A phenylalanine on one strand of a bacterial NYN domain-containing protein lay where two helices of a 64-residue minibinder met its surface. That protein was the target, and the minibinder was altered in successive trials, each built on and compared with the best design so far, the current lead. All structures and binding outcomes described here were predicted by computation, and none was measured.

Target sequence: MARFFPRVNKEAVPSMVFVDGENLAVRYGNLLRSKSESAPTHVIYEPGVYVWSTGLNNICYWNGVIRRHYYTSVGGDAAKITETIDMLKAAGIQAPNVFKKTKNKGSKRVDISLATDMLTHAARKNYEIAVLVAGDEDYVPLVEAVKGEGRRVVLWFVSDGLSPSLKRAADFFAPLDEVLLSPNIDPGWK

Starting binder sequence: MSIPEKLKDLFDNIQQYLIDNPVSKLSEEEREEIKEEIEELMEEAKKHGLNHSFLAFFILSNFE

The two are predicted to dock like this:
Amino acid sequence: MARFFPRVNKEAVPSMVFVDGENLAVRYGNLLRSKSESAPTHVIYEPGVYVWSTGLNNICYWNGVIRRHYYTSVGGDAAKITETIDMLKAAGIQAPNVFKKTKNKGSKRVDISLATDMLTHAARKNYEIAVLVAGDEDYVPLVEAVKGEGRRVVLWFVSDGLSPSLKRAADFFAPLDEVLLSPNIDPGWK
Amino acid sequence: MSIPEKLKDLFDNIQQYLIDNPVSKLSEEEREEIKEEIEELMEEAKKHGLNHSFLAFFILSNFE
Repeated sequence: MARFFPRVNKEAVPSMVFVDGENLAVRYGNLLRSKSESAPTHVIYEPGVYVWSTGLNNICYWNGVIRRHYYTSVGGDAAKITETIDMLKAAGIQAPNVFKKTKNKGSKRVDISLATDMLTHAARKNYEIAVLVAGDEDYVPLVEAVKGEGRRVVLWFVSDGLSPSLKRAADFFAPLDEVLLSPNIDPGWK
Repeated sequence: MSIPEKLKDLFDNIQQYLIDNPVSKLSEEEREEIKEEIEELMEEAKKHGLNHSFLAFFILSNFE
């Protein structure tokens, strides 16, 4: 059957990934509980801190991923921060941003740091596509601002707890549920 | 190119097309053609023992 879709230049689309790791991990934990499941072995998971899988690194249908930025906060000492950074790097995250959780400050630093980086890189034209991994409607103004810089926004999140207004603001949406719940990554991913 | 790589490339091409051409602006005929293409790719993947359902879900979730 002839394809009506134009062929995409596989090296051509510079992209950056921006992950609200704390929010994703909390929502993933809720998803696991609602389905009475546990995280599969290919998924790195620490409740309230991070969730990721190298399967997500392979879903990117463009070969121009410049950097994956991951934002989260942890309690504990410097050793815990180092461990968290190491786990994220081992999972293919080039730019882990791990903040020390103090009383009320951790979550605000995650949101502000993500938004600042995503918009700054957009304004500097360092990417054409942003992959935002977040579910909170508070990101709608960020998405609109990045689109206003002439960039595209792809939204990834688990389907439960996703803001409908955030989904509508994005240019494309992909649910992470099957990747993060499936017991195995199909070899065809590589 | 291996069969798994070829199938992933075809799914990726559809995803990139829809990033540039939002589903809300597609005709009903175009939407049905894309859905049929995805179903054909899923069947082909199944014949080779491959699970590309994640990529199918990524695309189909935009169609409501």

In the starting model, the target's Phe172 was surrounded by Gln15, Leu18 and Ile19 from the binder's first helix and Asn62 from its third. The binder's first and second helices also lay against a loop near the target's amino terminus, which included Arg3, Phe4, Phe5 and Lys10. The third helix reached toward the target's Pro175, Val179 and Trp189.

In the first trial, Glu37Thr was predicted to leave binding about unchanged. Glu37, in the binder's second helix, had rested against the target's Arg3, and the shorter threonine formed a hydrogen bond to that residue's backbone instead. Elsewhere, the binder's Asn13 met the target's Arg7, and its Asp20 formed a salt bridge with the target's Arg152. These additions brought no clear benefit, and the starting design remained the current lead.

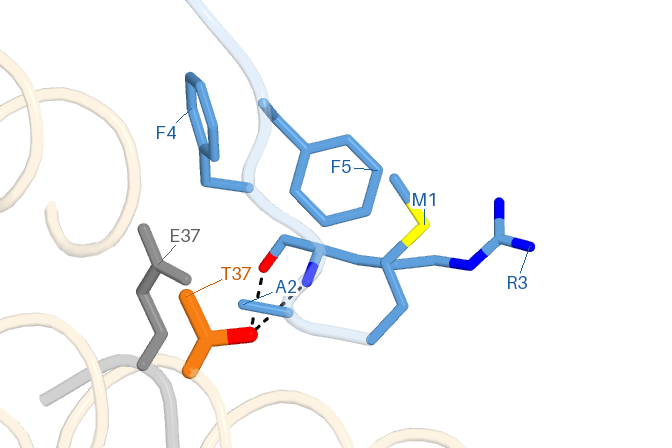
Glu37Thr is shown beside the target's Arg3, Phe4 and Phe5, with the old side chain in gray, the new one in orange and target residues in blue. Only one of the repeated predictions is pictured each time, with dashes for its possible hydrogen bonds; a bond that most other predictions lack is treated as absent in the text.

With Ile14Asn, predicted binding stayed roughly where it was. Ile14, in the first helix, had made a hydrophobic contact with the target's Phe5, a role to which a polar amide is less suited. The variant could not be placed reliably on the target, however, so the tie was weak evidence that this position tolerates a polar residue. The mutation was not kept.

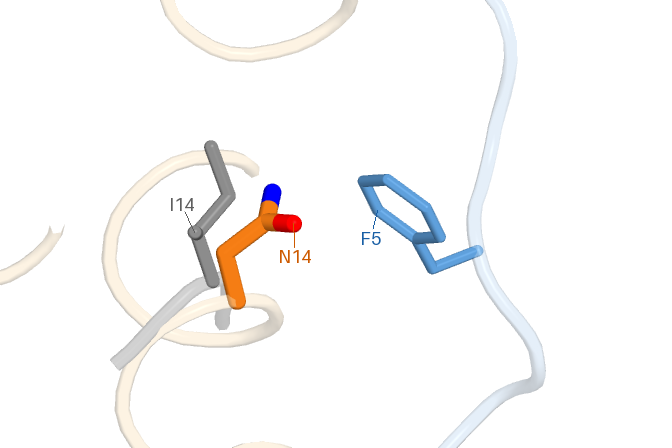
Ile14Asn is shown with the target's Phe5.

The Pro4Lys/Asn13Asp variant came next, and it was modelled as the stronger binder. Both positions lay in the first helix. Pro4 had grazed the target's Gly188, and lysine made a similarly light contact with the target's Trp189. Asn13 gave up a hydrogen bond to the backbone of the target's Val8, while the aspartate replacing it formed salt bridges with the target's Arg7 and Lys10. The binder's Asp9 also gained a backbone hydrogen bond to that lysine. An acid between two basic side chains is a plausible source of the gain, but neither mutation was tested alone. Both were carried into the new lead.

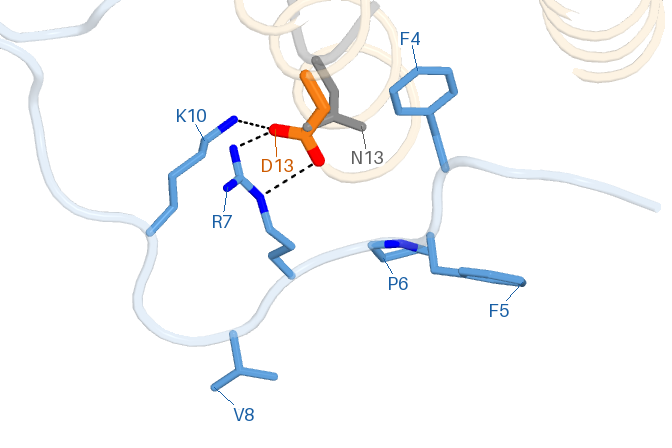
Asn13Asp is shown near the target's Arg7, Val8 and Lys10.

Against the current lead, Asp9Glu was predicted to bind about equally well. The longer acid, in the first helix, preserved the contact and salt bridge with the target's Lys10. It lost the backbone hydrogen bond, and the binder's Lys8 left the target's Trp189. Retaining the charge pair was apparently sufficient, but the extra length offered no advantage, and Asp9 stayed.

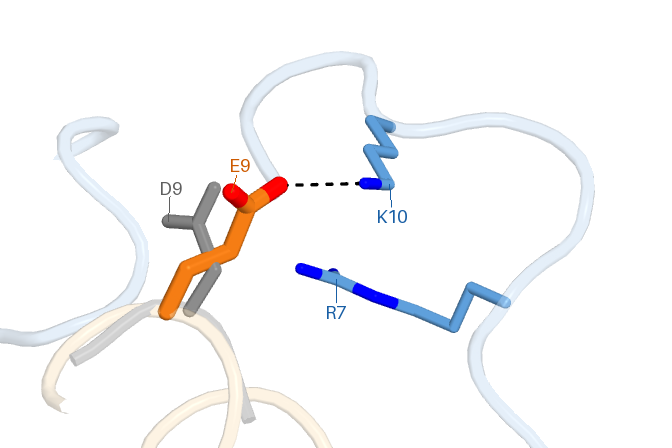
Asp9Glu is shown with the target's Arg7 and Lys10.

When Glu30Gln/Leu50Phe was introduced, computed binding went down. Glu30, in the second helix, had lightly touched the target's Arg3, whereas glutamine found no lasting partner. Leu50, in a binder loop, had no consistent target contact, and phenylalanine only brushed the target's Gly188. Removing a negative charge near an arginine or crowding the loop with a ring might have been costly, but the two effects could not be separated. The pair was discarded.

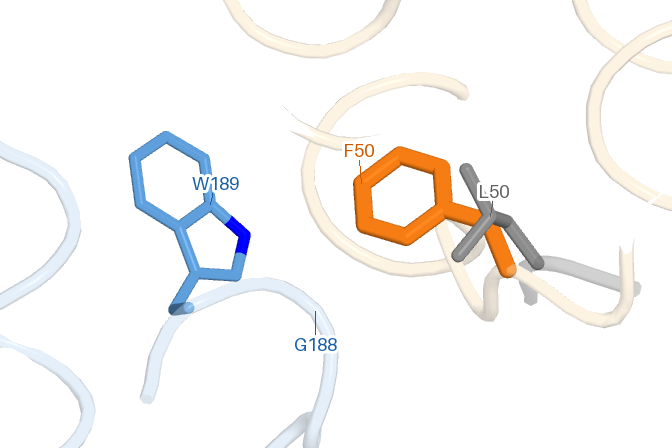
Leu50Phe is shown near the target's Gly188 and Trp189.

The Tyr17Ile variant was predicted to be a much weaker binder than the current lead. Tyr17, in the first helix, had lain against the target's Phe4, and with isoleucine no dependable arrangement of the complex emerged. Isoleucine is hydrophobic but lacks the reach, flat face and hydroxyl of tyrosine, so nonpolar character alone was evidently not enough here. Tyrosine was retained.

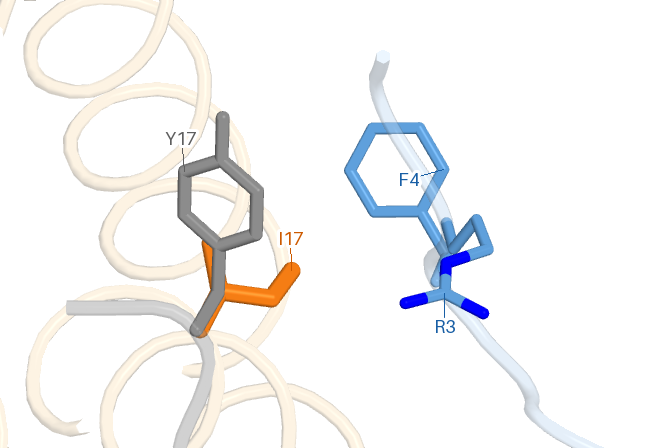
Tyr17Ile is shown with the target's Arg3 and Phe4.

Pro22Leu left the design a poorer binder in the prediction. Pro22, in the loop after the first helix, had only skimmed the target's Asp171, and the placement of the leucine variant was uncertain. So light a contact hardly explains the decline. Proline restricts the backbone and may have helped hold the loop in shape. The current lead stood.

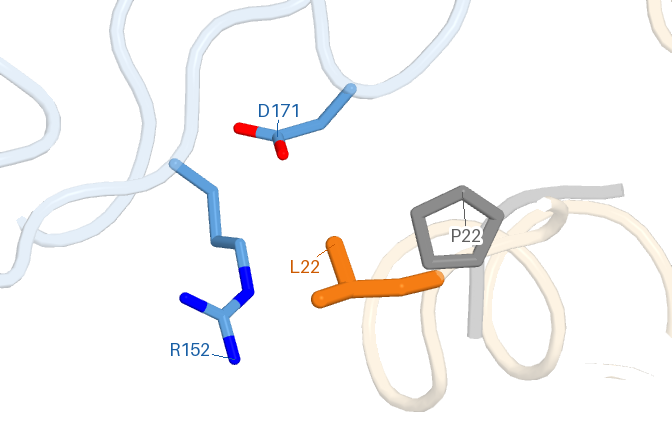
Pro22Leu is shown near the target's Arg152 and Asp171.

With Asp9Glu/Leu18Val, predicted binding fell. This time Glu9 kept only a faint contact with the target's Lys10, without the salt bridge or hydrogen bond. Val18 still met the target's Phe172, as leucine had, and the binder's Ile34 gained a contact with the target's Phe4. Because Asp9Glu alone had been neutral on the same lead, the loss pointed to Leu18Val or to the combination. Valine is shorter and less favorable in a helix, and it may have shifted the first helix. Neither mutation was adopted.

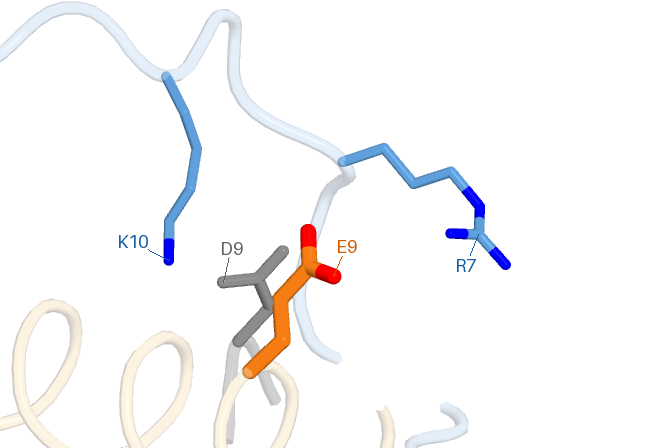
Asp9Glu is shown in this double variant with the target's Arg7 and Lys10.

The Gln15Ile variant, built from the current lead, was computed to bind more strongly. Gln15, in the first helix, had sat against the target's Tyr61 and Phe172. Isoleucine kept both contacts and added the target's Trp62, and a compact hydrocarbon probably suited these aromatic surroundings better than an amide. The binder's Tyr17 also gained a hydrogen bond to the target's Arg3, and its Pro22 settled against the target's Asp171. This variant became the lead.

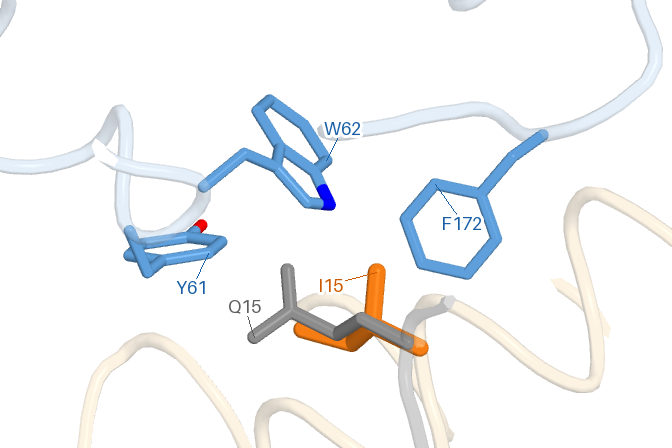
Gln15Ile is shown among the target's Tyr61, Trp62 and Phe172.

Against that lead, Ile15Phe was predicted to give a far poorer binder. Where isoleucine had fitted among the target's Tyr61, Trp62 and Phe172, phenylalanine yielded no trustworthy model of the complex. Taken together, the residues tried here suggested a space of limited size, which accepted glutamine and preferred isoleucine but could not accommodate a rigid ring. Ile15 remained.

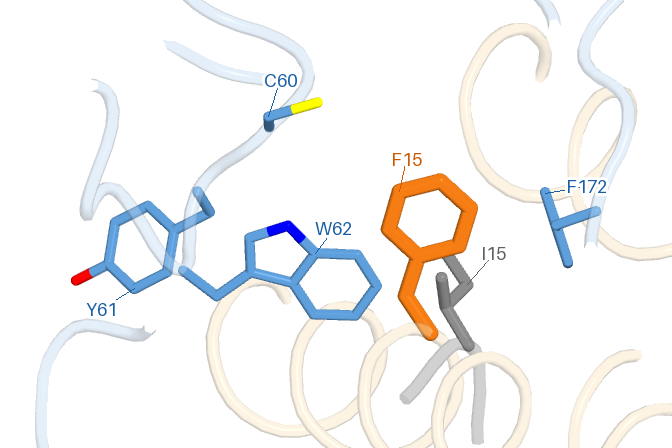
Ile15Phe is shown with the target's Tyr61, Trp62 and Phe172.

On introducing Asp12Ser, modelled binding went up. Both the old and new side chains at this first-helix position lay against the target's Tyr61, and the binder's Leu10 lost its contact with the target's Pro6, so the contacts did not account for the gain. One possibility is that a small neutral group was easier to shield from water beside the ring than a carboxylate. Ser12 was carried forward.

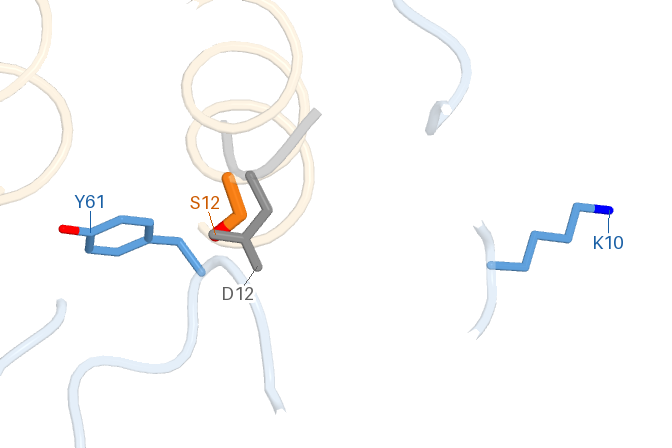
Asp12Ser is shown near the target's Lys10 and Tyr61.

The Phe58Ile/Asn62Leu variant was by far the weaker binder in the prediction, and its position on the target could not be established. In the current lead, Phe58 of the third helix had covered a broad hydrophobic surface formed by the target's Ile59, Tyr61, Phe172, Ala174, Pro175 and Val179. One turn along, Asn62 had touched the target's Phe172 and Phe173 and hydrogen-bonded to the backbone of the latter. Isoleucine offers less surface than phenylalanine, and a leucine side chain cannot form hydrogen bonds. Either loss, or both, could have been responsible, and the pair was rejected.

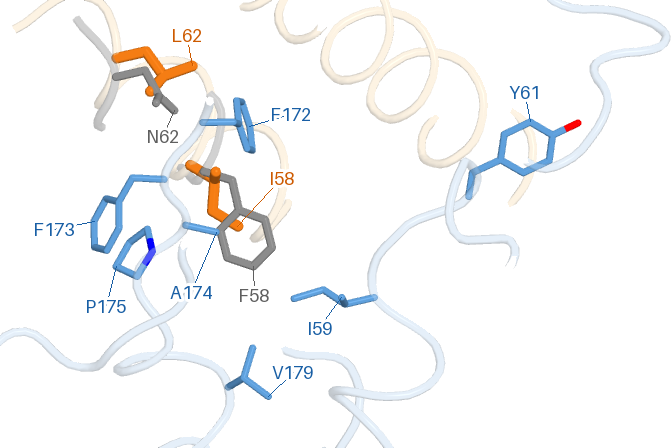
Phe58Ile/Asn62Leu is shown against the target's Ile59, Phe172, Phe173, Pro175 and Val179.

Lys6Gln was predicted to make the design a better binder. Neither lysine nor glutamine at this first-helix position held a persistent contact with the target. Nearby, however, the binder's Leu10 came to rest on the target's Phe4, Phe5 and Pro6, while the binder's Phe57 lost the target's Glu178. The effect was presumably indirect, and removing a positive charge may have eased the helix toward the target's basic amino-terminal loop. The variant became the current lead.

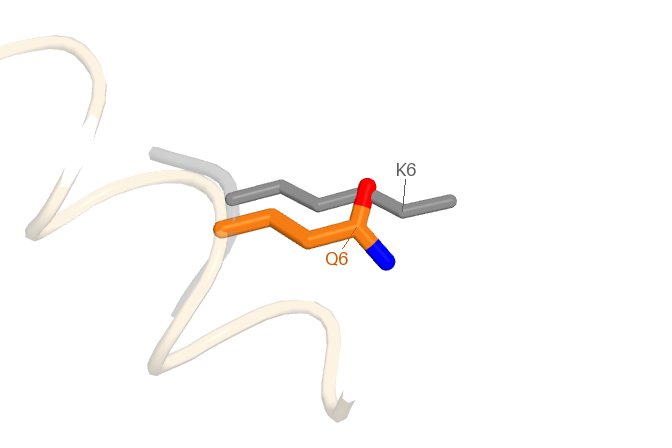
Lys6Gln is shown alone, with no target residue close enough to be drawn.

With Leu55Pro, computed binding dropped sharply. Leu55, in the third helix, had lain against the target's Tyr61, whereas proline only grazed the target's Trp189. The binder gained hydrogen bonds from Lys4 and Ser12 to the target backbone, and a salt bridge from Glu64 to the target's Lys167. It lost the salt bridges from Lys4 to the target's Asp186 and from Glu33 to the target's Arg3, and its Ala45 left Trp189. Proline lacks a backbone amide hydrogen and probably distorted the helix, at a cost the new polar contacts could not repay. Leu55 was kept.

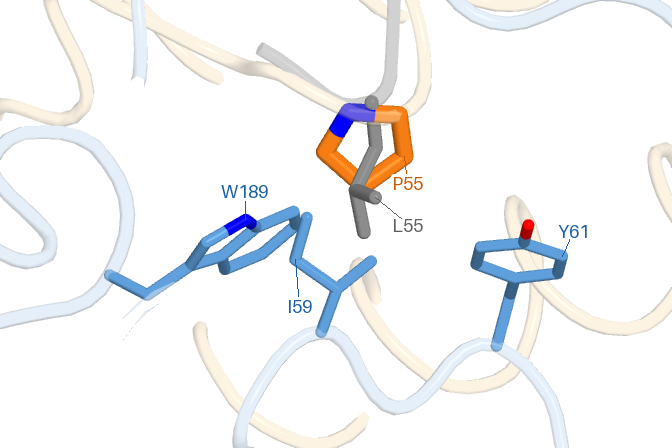
Leu55Pro is shown with the target's Ile59, Tyr61 and Trp189.

The Asn51Asp variant was modelled as weaker than the current lead. Asn51, in the loop before the third helix, had brushed the target's Lys190, but aspartate made no lasting contact despite its complementary charge. The binder's His52 also lost its hold on Lys190, and its Ser53 lost a hydrogen bond to the backbone of the target's Gly188. The mutation appeared to have unsettled the loop and was not retained.

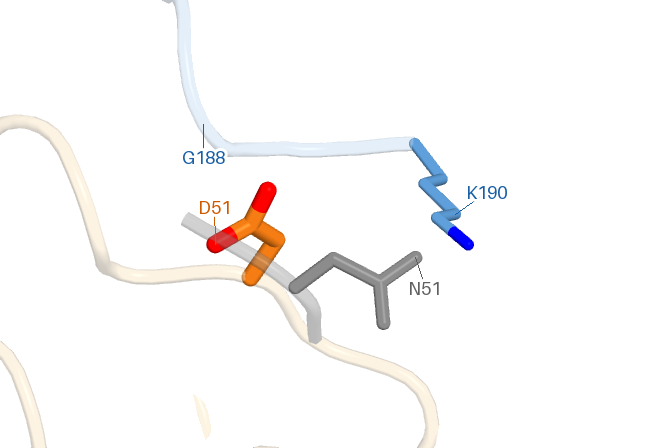
Asn51Asp is shown near the target's Gly188 and Lys190.

Against the current lead, Glu37Arg was predicted to leave a poorer binder. By this stage Glu37 lay along the target's Ala2, Arg3 and Phe4 and hydrogen-bonded to the backbone of the latter two. Arginine kept none of these contacts. The binder's Glu33 also lost its salt bridge to Arg3, its Leu10 left the target's Pro6, and its Ile14 left Phe4. Since threonine had been tolerated in the starting design, the position seemed less to require an acid than to disfavor a long positive side chain beside the target's arginine. Glu37 stayed.

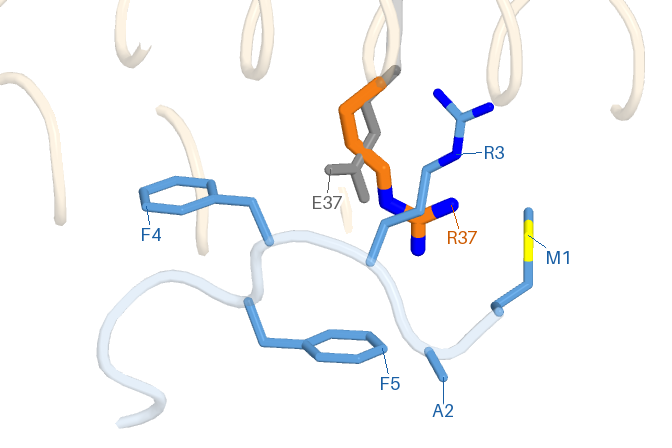
Glu37Arg is shown beside the target's Ala2, Arg3 and Phe4.

The best design overall was therefore the lead established by Lys6Gln, carrying Pro4Lys/Lys6Gln/Asp12Ser/Asn13Asp/Gln15Ile. All of these mutations lay in the first helix. It was predicted to bind far better than the starting design, and its interface was modelled with confidence.

Final binder sequence: MSIKEQLKDLFSDIIQYLIDNPVSKLSEEEREEIKEEIEELMEEAKKHGLNHSFLAFFILSNFE

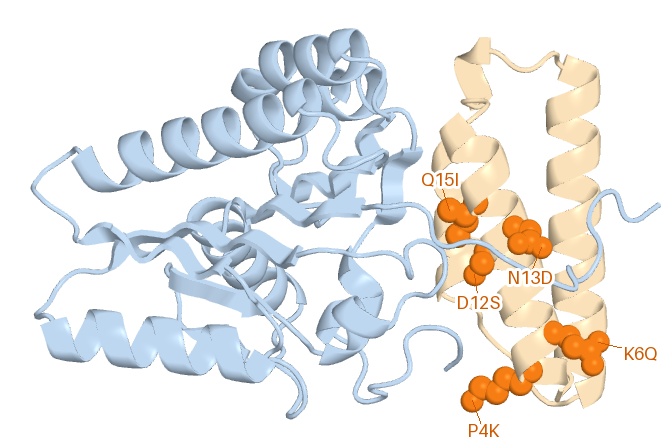
The whole final complex is shown with the target in pale blue, the binder in pale orange and the side chains that differ from the start as orange spheres.

For this target, the predictions favored a closely fitted hydrophobic center around its Tyr61 and Phe172. The binder supplied this with a medium-sized aliphatic residue at position 15, supported by Leu18, Ile19 and Leu55, with a small neutral residue at position 12. Its Phe58 provided a broad ring and its Asn62 a hydrogen bond to the target backbone, although these two were tested only together.

At the target's amino-terminal loop, the predictions favored an aromatic residue at binder position 17 against the target's Phe4, and the best design placed acids at positions 9, 13 and 33 opposite the target's Lys10, Arg7 and Arg3. Neutral glutamine was preferred to lysine at binder position 6, and position 37 accepted glutamate or threonine, both able to hydrogen-bond to the target backbone. At the target's other end, the binder's Lys4 paired with Asp186, and the loop containing Asn51 lay against the final residues of the target chain. The computed outcomes argued against a bulky ring at binder position 15, isoleucine at 17, leucine in place of Pro22, arginine at 37, an acid at 51 and proline at 55 in the third helix.